# Shaping a minibinder against a cobalamin-binding protein

The binder covered a largely helical surface of a cobalamin-binding protein, where nonpolar side chains and glycines lay beside a tyrosine and several acidic residues. Every structure and binding outcome described here was computed, not measured.

Target sequence: MSMKDRERLFGELRDAIVGFDVEAAKEAAQRALEVGVAAERVIDVMSEAMGVVGDRYEAGDYFVTELVIAGEVMKEVIEVLEPHLRGEAGGGLGTAVIATVEGDIHDIGKNVLVTLLTTAGFRVVDLGVDVPADRIVEAVRESRADILGLSALLTTNLEQFPLVVERLRREGLRDGVRVIVGGATVTEEFAREAGVDAYAKTALEGVEICRGWAKEFKA

Starting binder, 69 residues in three helices: QTYKEMFEELIEFMEEYYEAAKKAGNDDKAKVIRRFIRELRSLLRELSDEEIAEIFDVVEFFAIILIRQ

The predicted pose of the binder on its target:
């Protein structure tokens, strides 16, 4: 299969998603897999198509109804890709454990991060909110996580960050996992003092940092 | 917390961004965000908690796309 033939299949996939043609989208994805295109690359093409959908919404050509329909098409294509992901350790970019720390129940920012990481190709273990440090550390060990993401909204809960980091060190896990923290009350200075690897002001920034780390995991 | 309550929180988050876009003089972005908020409020009135749960991830995903653009 030539490079031009693969580019044609990618064009068909993008057009099908943007035009809400579920069967054409599934067929293009399946043919791409059949000719050896990595599932991760197909996901990248799907992400590009969703960007076009967003552009059309912004231009006034699409409404939220179209955004929802595009999301359903994306879910159908992901189902086609799933068997090819499972055999390669699911989520080819790595595994991320995500939690809002103990004492904190705010989950919108965490849910955004979980969604973005999942879409980007990570296997996400979402522990939810109000998660004790011992449970977080256990999940990192059990999942062999590459990334640990911690969220807190209340200033009094920020002390959980250094507690988790110290526990990871005591269990010999710290050097094997990248720790990223976020939340409206987190400062860069506090994050540095807590001993984490990165601070993200937004979920989007967090995802981009995690994608950068994923390139290092494969090296 | 219900999915309708989470949807309300997403709307409130978008309202804060709308105000920030207005203060920055980004009128085109502000108009798009205001339209998005209006459409979300309509869905909140029309849909059950289960139906909101089904669309929540997609709506949240596009909310982020609009903020980033």
């Amino acid at each position: 299969m030539s490079m031009k033939d693969r580019e044609r299949l990618f064009g068909e996939l993008r057009d099908a998603i943007v035009g809400f043609d579920v069967e054409a989208a599934k067929e293009a994805a399946q043919r791409a897999l059949e000719v050896g295109v990595a599932a991760e690359r197909v996901i990248d093409v799907m992400s590009e198509a969703m960007g076009v959908v967003g552009d059309r919404y912004e231009a006034g050509d699409y409404f939220v109804t179209e955004l929802v329909i595009a999301g359903e098409v994306m879910k159908e294509v992901i189902e086609v890709l799933e068997p090819h992901l499972r055999g390669e350790a699911g989520g080819g970019l790595g595994t991320a454990v995500i939690a809002t720390v103990e004492g904190d129940i705010h989950d919108i920012g965490k849910n955004v991060l979980v969604t973005l990481l999942t879409t980007a190709g990570f296997r996400v273990v979402d522990l939810g909110v109000d998660v004790p440090a011992d449970r977080i550390v256990e999940a990192v060990r059990e999942s062999r996580a590459d990334i640990l993401g911690l969220s807190a909204l209340l200033t009094t809960n920020l002390e959980q960050f250094p507690l988790v980091v110290e526990r990871l060190r005591r269990e010999g896990l710290r050097d094997g996992v990248r720790v990223i923290v976020g939340g409206a009350t987190v400062t860069e200075e506090f994050a540095r003092e807590a001993g984490v690897d990165a601070y993200a002001k937004t979920a989007l920034e967090g995802v981009e940092i995690c994608r950068g780390w994923a390139k290092e995991f494969k090296a | 917390q219900t999915y309708k309550e989470m949807f309300e929180e997403l709307i409130e988050f978008m309202e804060e961004y709308y105000e920030a876009a207005k203060k920055a003089g980004n009128d085109d972005k502000a108009k798009v965000i205001r339209r998005f908020i209006r459409e979300l409020r309509s869905l909140l009135r029309e849909l059950s908690d289960e139906e909101i749960a089904e669309i929540f991830d997609v709506v949240e995903f596009f909310a982020i796309i609009l903020i980033r653009q």

## The central patch

The first design combined R35N + F62M. Binder Arg35 had lain against target Tyr57 and hydrogen-bonded to the backbone of Tyr57 and Tyr62, while binder Phe62 covered target Met50, Val53, Gly54 and Leu67. Think of this pair as a large predicted downgrade to binding. No reliable pose emerged, perhaps because asparagine lacked arginine's reach and methionine lacked a flat ring.

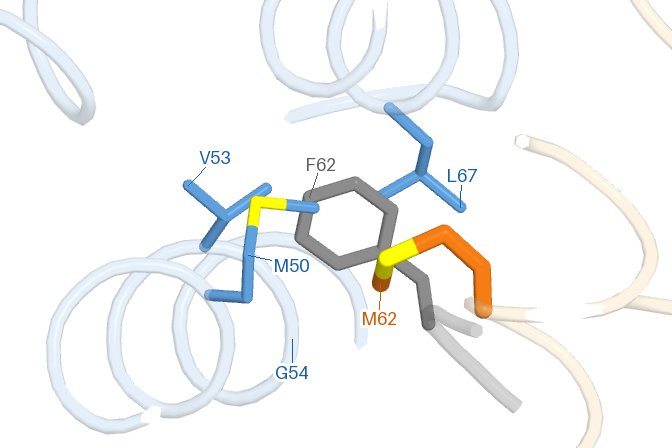
F62M near target Met50, Val53, Gly54 and Leu67, with the old side chain gray, the new one orange and target residues blue. Only one of the repeated predictions is pictured each time, with dashes for its possible hydrogen bonds; a bond that most other predictions lack is treated as absent in the text.

R35M + F62Y revisited those two starting contacts. Following these edits, the binder was predicted to bind far more weakly, and its placement was uncertain. Methionine could not replace arginine's hydrogen bonds, and tyrosine's hydroxyl may have suited the nonpolar patch poorly.

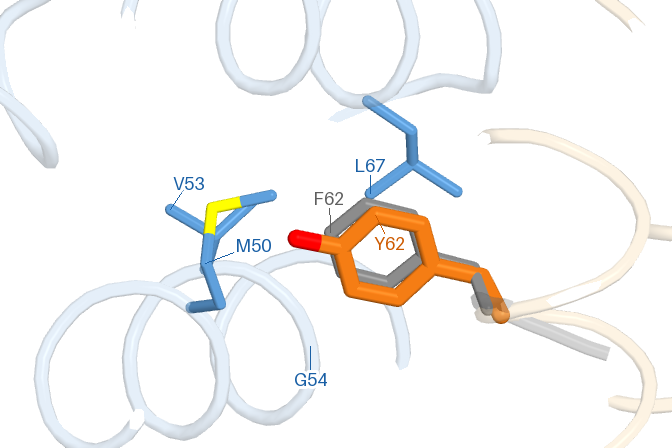
F62Y near target Met50, Val53, Gly54 and Leu67.

L40M + F62H changed the same ring along with binder Leu40, which had grazed target Val64. I'd call the pair a heavy loser for predicted binding. With no dependable pose, histidine's polarity was only a plausible cause.

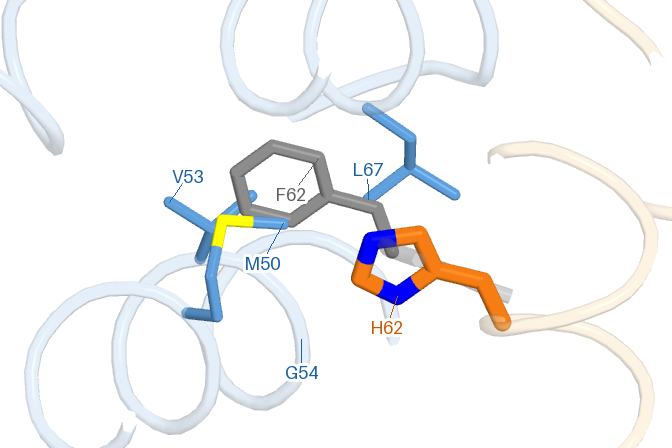
F62H near target Met50, Val53, Gly54 and Leu67.

Next came Q1M + E39V + L43Y. Binder Gln1 had no steady contact and Leu43 skimmed target Val64, whereas binder Glu39 hydrogen-bonded to target Tyr57 and the Val64 backbone and rested against Phe63. The set was a large predicted downgrade. The complex was unresolved, possibly because valine could make neither hydrogen bond.

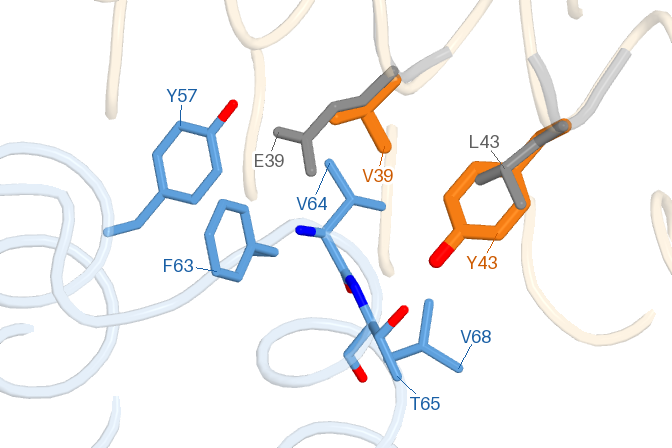
E39V + L43Y near target Tyr57, Phe63, Val64 and Val68.

In V32D + L66M, both original residues had touched target Tyr57, and binder Val32 also met target Glu58. Following the edits, predicted binding fell steeply. No trustworthy pose formed, and an aspartate beside the acidic Glu58 may have been repelled. The starting design remained the running best.

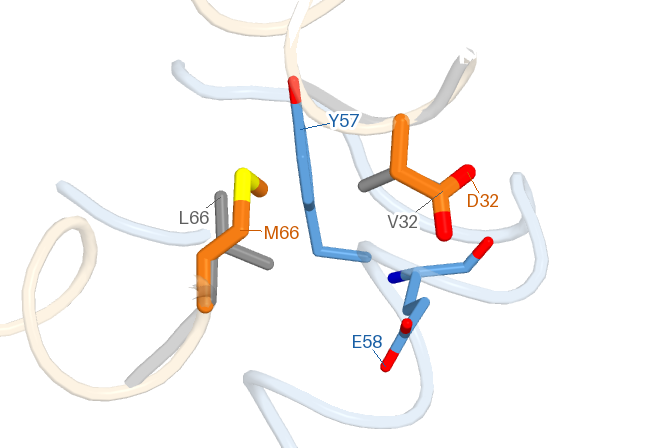
V32D + L66M near target Tyr57 and Glu58.

## Helix 3 and its neighbors

E60Q + R68S + Q69N altered binder Glu60, which brushed target Ile108, Arg68, which had no steady partner, and Gln69, which hydrogen-bonded to target Asp55. I'd call the set neutral for predicted binding, and it was not kept. Binder Gln60 settled against target His106 and Ile108 while the Asp55 bond disappeared, so gains and losses may have cancelled.

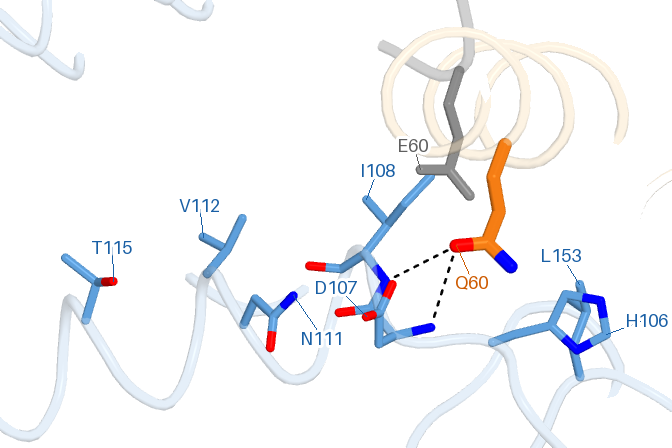
E60Q near target His106, Asp107, Ile108 and Asn111.

V58T + I64A replaced binder Val58, which sat on target Gly71, and binder Ile64, which made no lasting contact. Think of the pair as a predicted upgrade, carried forward as the running best. Binder Thr58 touched target Val68 as well as Gly71, Ala64 grazed target Lys201, and binder Phe36 reached target Leu67. Trimming bulk may have let the helices seat more closely.

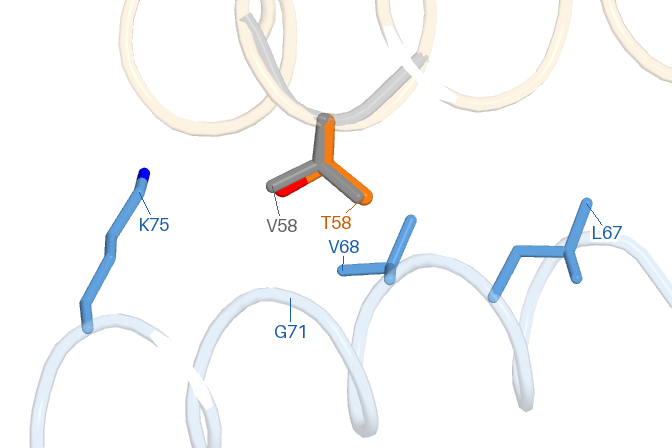
V58T near target Leu67, Val68, Gly71 and Lys75.

F36I + I67W changed binder Phe36, which lay across target Tyr57, Val64 and Leu67, and binder Ile67, which skimmed target Ala184 and Lys201. Following these edits, the binder was expected to bind much more weakly. No credible pose remained; isoleucine may have underfilled one site, or tryptophan crowded the other.

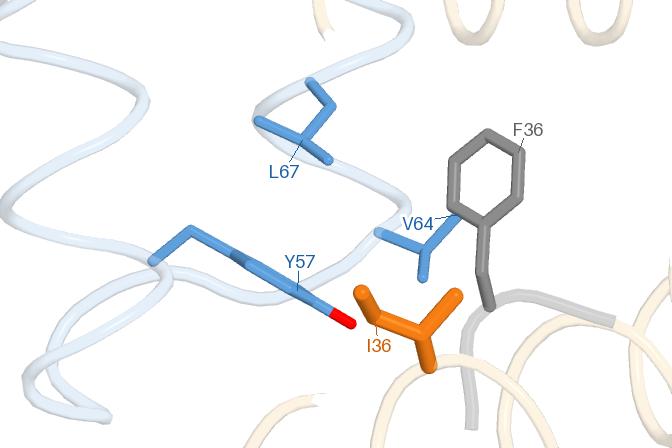
F36I near target Tyr57, Val64 and Leu67.

E39D + F61W shortened binder Glu39, the partner of target Tyr57, Phe63 and Val64, and enlarged binder Phe61, which rested on target Met50. I'd call this a loser for predicted binding. Binder Trp61 added target Leu116, but Asp39 lost Phe63 and the Val64 backbone bond, and binder Phe36 left Val64. The shorter acid probably reached too little of its site.

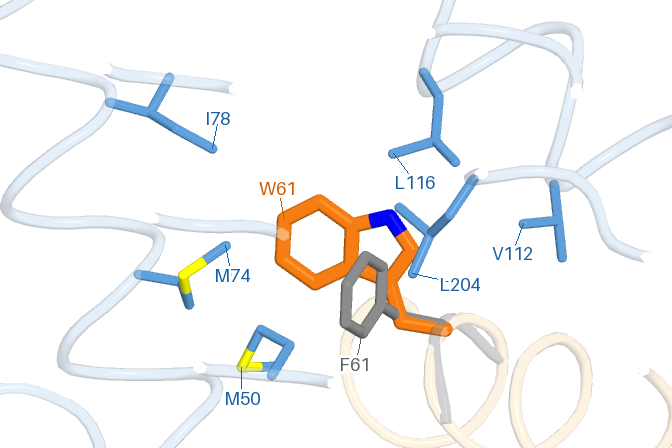
F61W near target Met50, Val112, Leu116 and Leu204.

## Helix 1 and the rim

F13E + V32I + R68S came next. In the running best, binder Phe13 touched target Ala184 and Thr185, Val32 touched target Tyr57 and Glu58, and Arg68 formed a salt bridge with target Glu205. The trio was a predicted upgrade and became the running best.

The pose shifted, and binder Glu13 lay against target His106 and Ile108, hydrogen-bonding to the backbone of Asp107 and Ile108. Binder Ile32 kept its partners and Ser68 met target Thr202, while binder Met14, Glu16 and Tyr17 gained target Ile108, His106 and Leu153, respectively. Backbone NH groups suit a carboxylate, and this anchoring may have outweighed both the nearby charge of Asp107 and the contacts lost elsewhere, including the salt bridge.

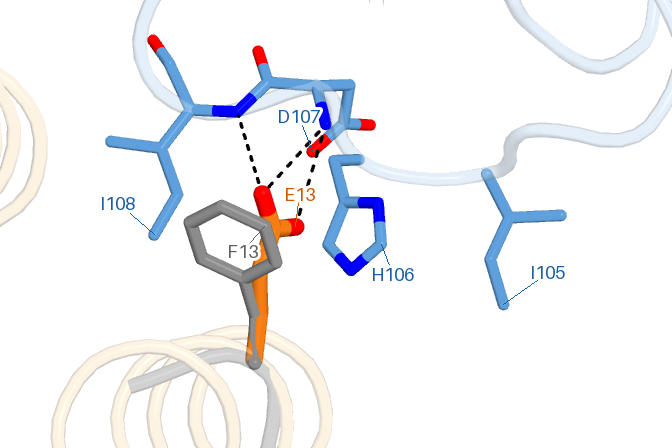
F13E near target Ile105, His106, Asp107 and Ile108.

E13Y + I67Y replaced that loop-binding glutamate and binder Ile67, which now rested on target Ile108. Following the edits, modelled binding was far weaker. In a shifted pose, binder Tyr13 still touched target His106 and Ile108 but made no backbone bonds. Binder Tyr67 hydrogen-bonded to target Ser151 and the Ala152 backbone, apparently too little to compensate.

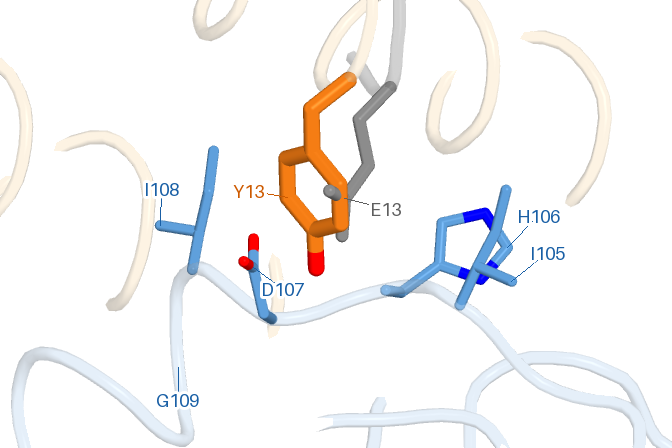
E13Y near target His106, Asp107, Ile108 and Gly109.

A20I + I65M changed binder Ala20, which had no regular partner, and Ile65, which just reached target Met50. I'd call the pair a winner for predicted binding, and it became the running best. Binder Ile20 met target Leu153, and Met65 lay over target Gly51. Both probably extended the nonpolar interface, though their shares could not be separated.

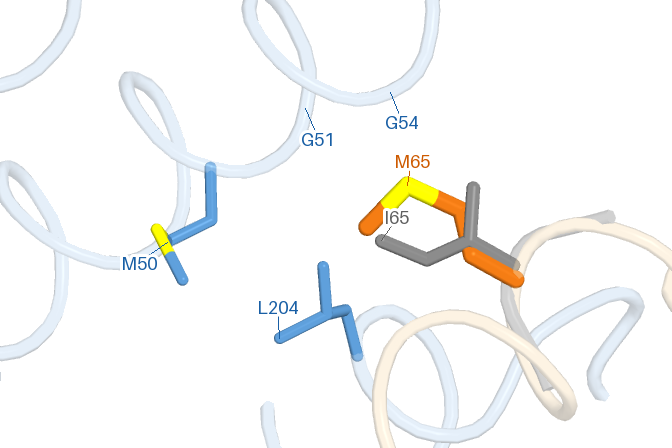
I65M near target Met50, Gly51, Gly54 and Leu204.

## Contacts across the helices

F36S + I67L altered the binder's ring on target Tyr57, Val64 and Leu67, and its isoleucine on target Ile108. Think of it as a large predicted downgrade. No convincing pose appeared. As with isoleucine earlier, serine may have left the ring's site unfilled, although position 67 changed both times.

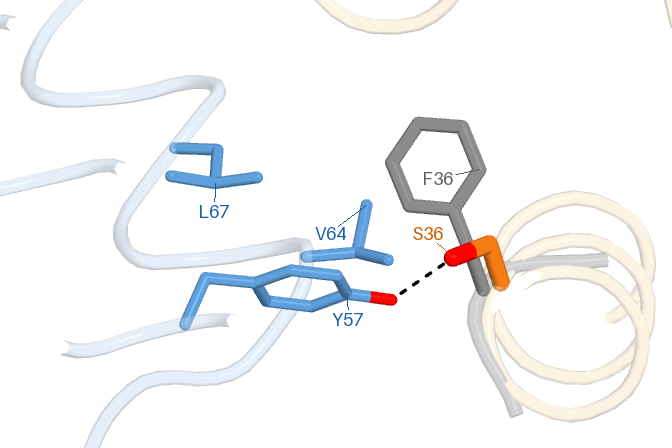
F36S near target Tyr57, Val64 and Leu67.

E39D + E60H again shortened the acid beside target Tyr57 and replaced binder Glu60, which hydrogen-bonded to target Asn111 near Asp107. Following this pair, predicted binding dropped sharply. Binder His60 touched target Ile108 and Asn111 without the hydrogen bond. Asp39 repeated its earlier losses, and binder Phe36 and Leu40 left target Val64, again suggesting that length mattered.

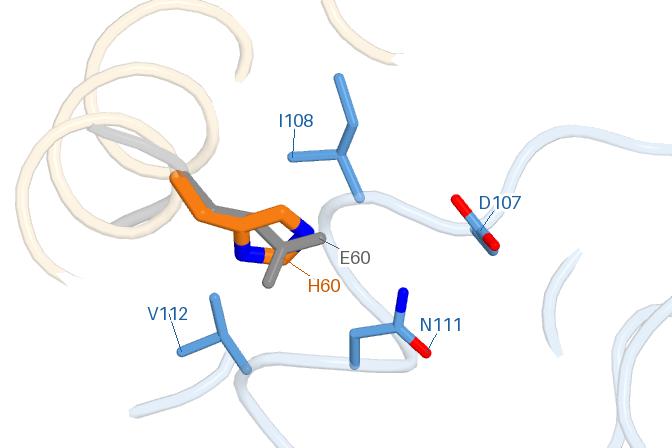
E60H near target Asp107, Ile108, Asn111 and Val112.

F62N + Q69H changed the ring covering target Met50, Val53, Gly54 and Leu67, plus binder Gln69, by then without a steady contact. I'd call this a heavy loser for predicted binding. Binder His69 only brushed target Asp55 and Glu58. Asn62 hydrogen-bonded to the target Leu67 backbone but abandoned the other partners, probably being too small and polar to cover them.

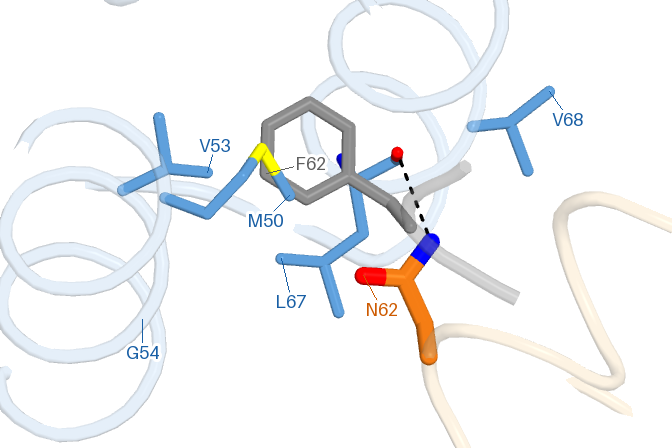
F62N near target Met50, Val53, Gly54 and Leu67.

E13K + L40F reversed the binder's charge at the target's His106–Ile108 loop and enlarged binder Leu40, which touched target Val64. The pair was a large predicted downgrade. Binder Phe40 added target Leu67, but the pose moved, Lys13 found no stable partner, and binder Met14, Glu16 and Tyr17 lost their contacts. Lysine, like tyrosine, presumably could not reproduce the carboxylate's hold on the backbone.

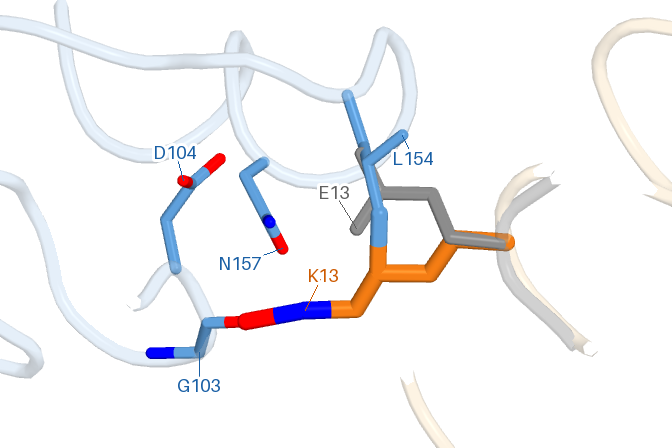
E13K near target Gly103, Asp104, Leu154 and Asn157.

## The interface as a whole

The best design carried F13E + A20I + V32I + V58T + I64A + I65M + R68S. It was predicted to bind far better than the start, with a confidently modelled interface.

Final binder: QTYKEMFEELIEEMEEYYEIAKKAGNDDKAKIIRRFIRELRSLLRELSDEEIAEIFDTVEFFAAMLISQ

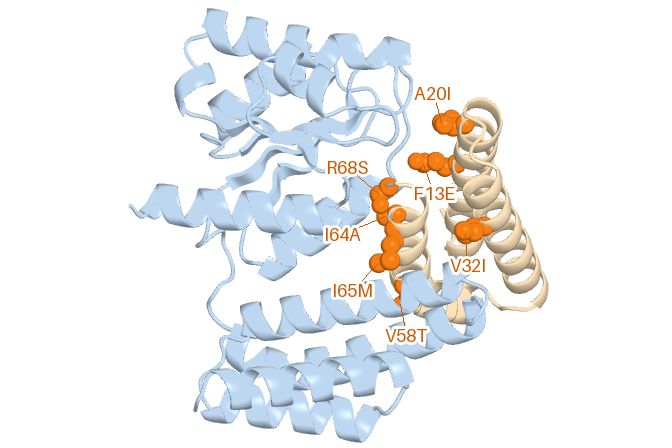
The final complex, with the target pale blue, the binder pale orange and side chains differing from the start as orange spheres.

Because edits always came in groups, preferences at single positions remained inferences. The predictions favored phenylalanine at binder positions 36 and 62, covering the target's nonpolar surface around Val64, Leu67 and Met50, with binder Arg35 and Glu39 supplying long polar side chains around target Tyr57. They also favored binder Glu13 against the backbone of target Asp107 and Ile108, nonpolar side chains at binder positions 20, 32 and 65, and small ones at 58 and 64.

The predictions disfavored designs that replaced either central phenylalanine, shortened Glu39, put an acid beside target Glu58, placed a large ring at binder position 67, or traded Glu13 for tyrosine or lysine.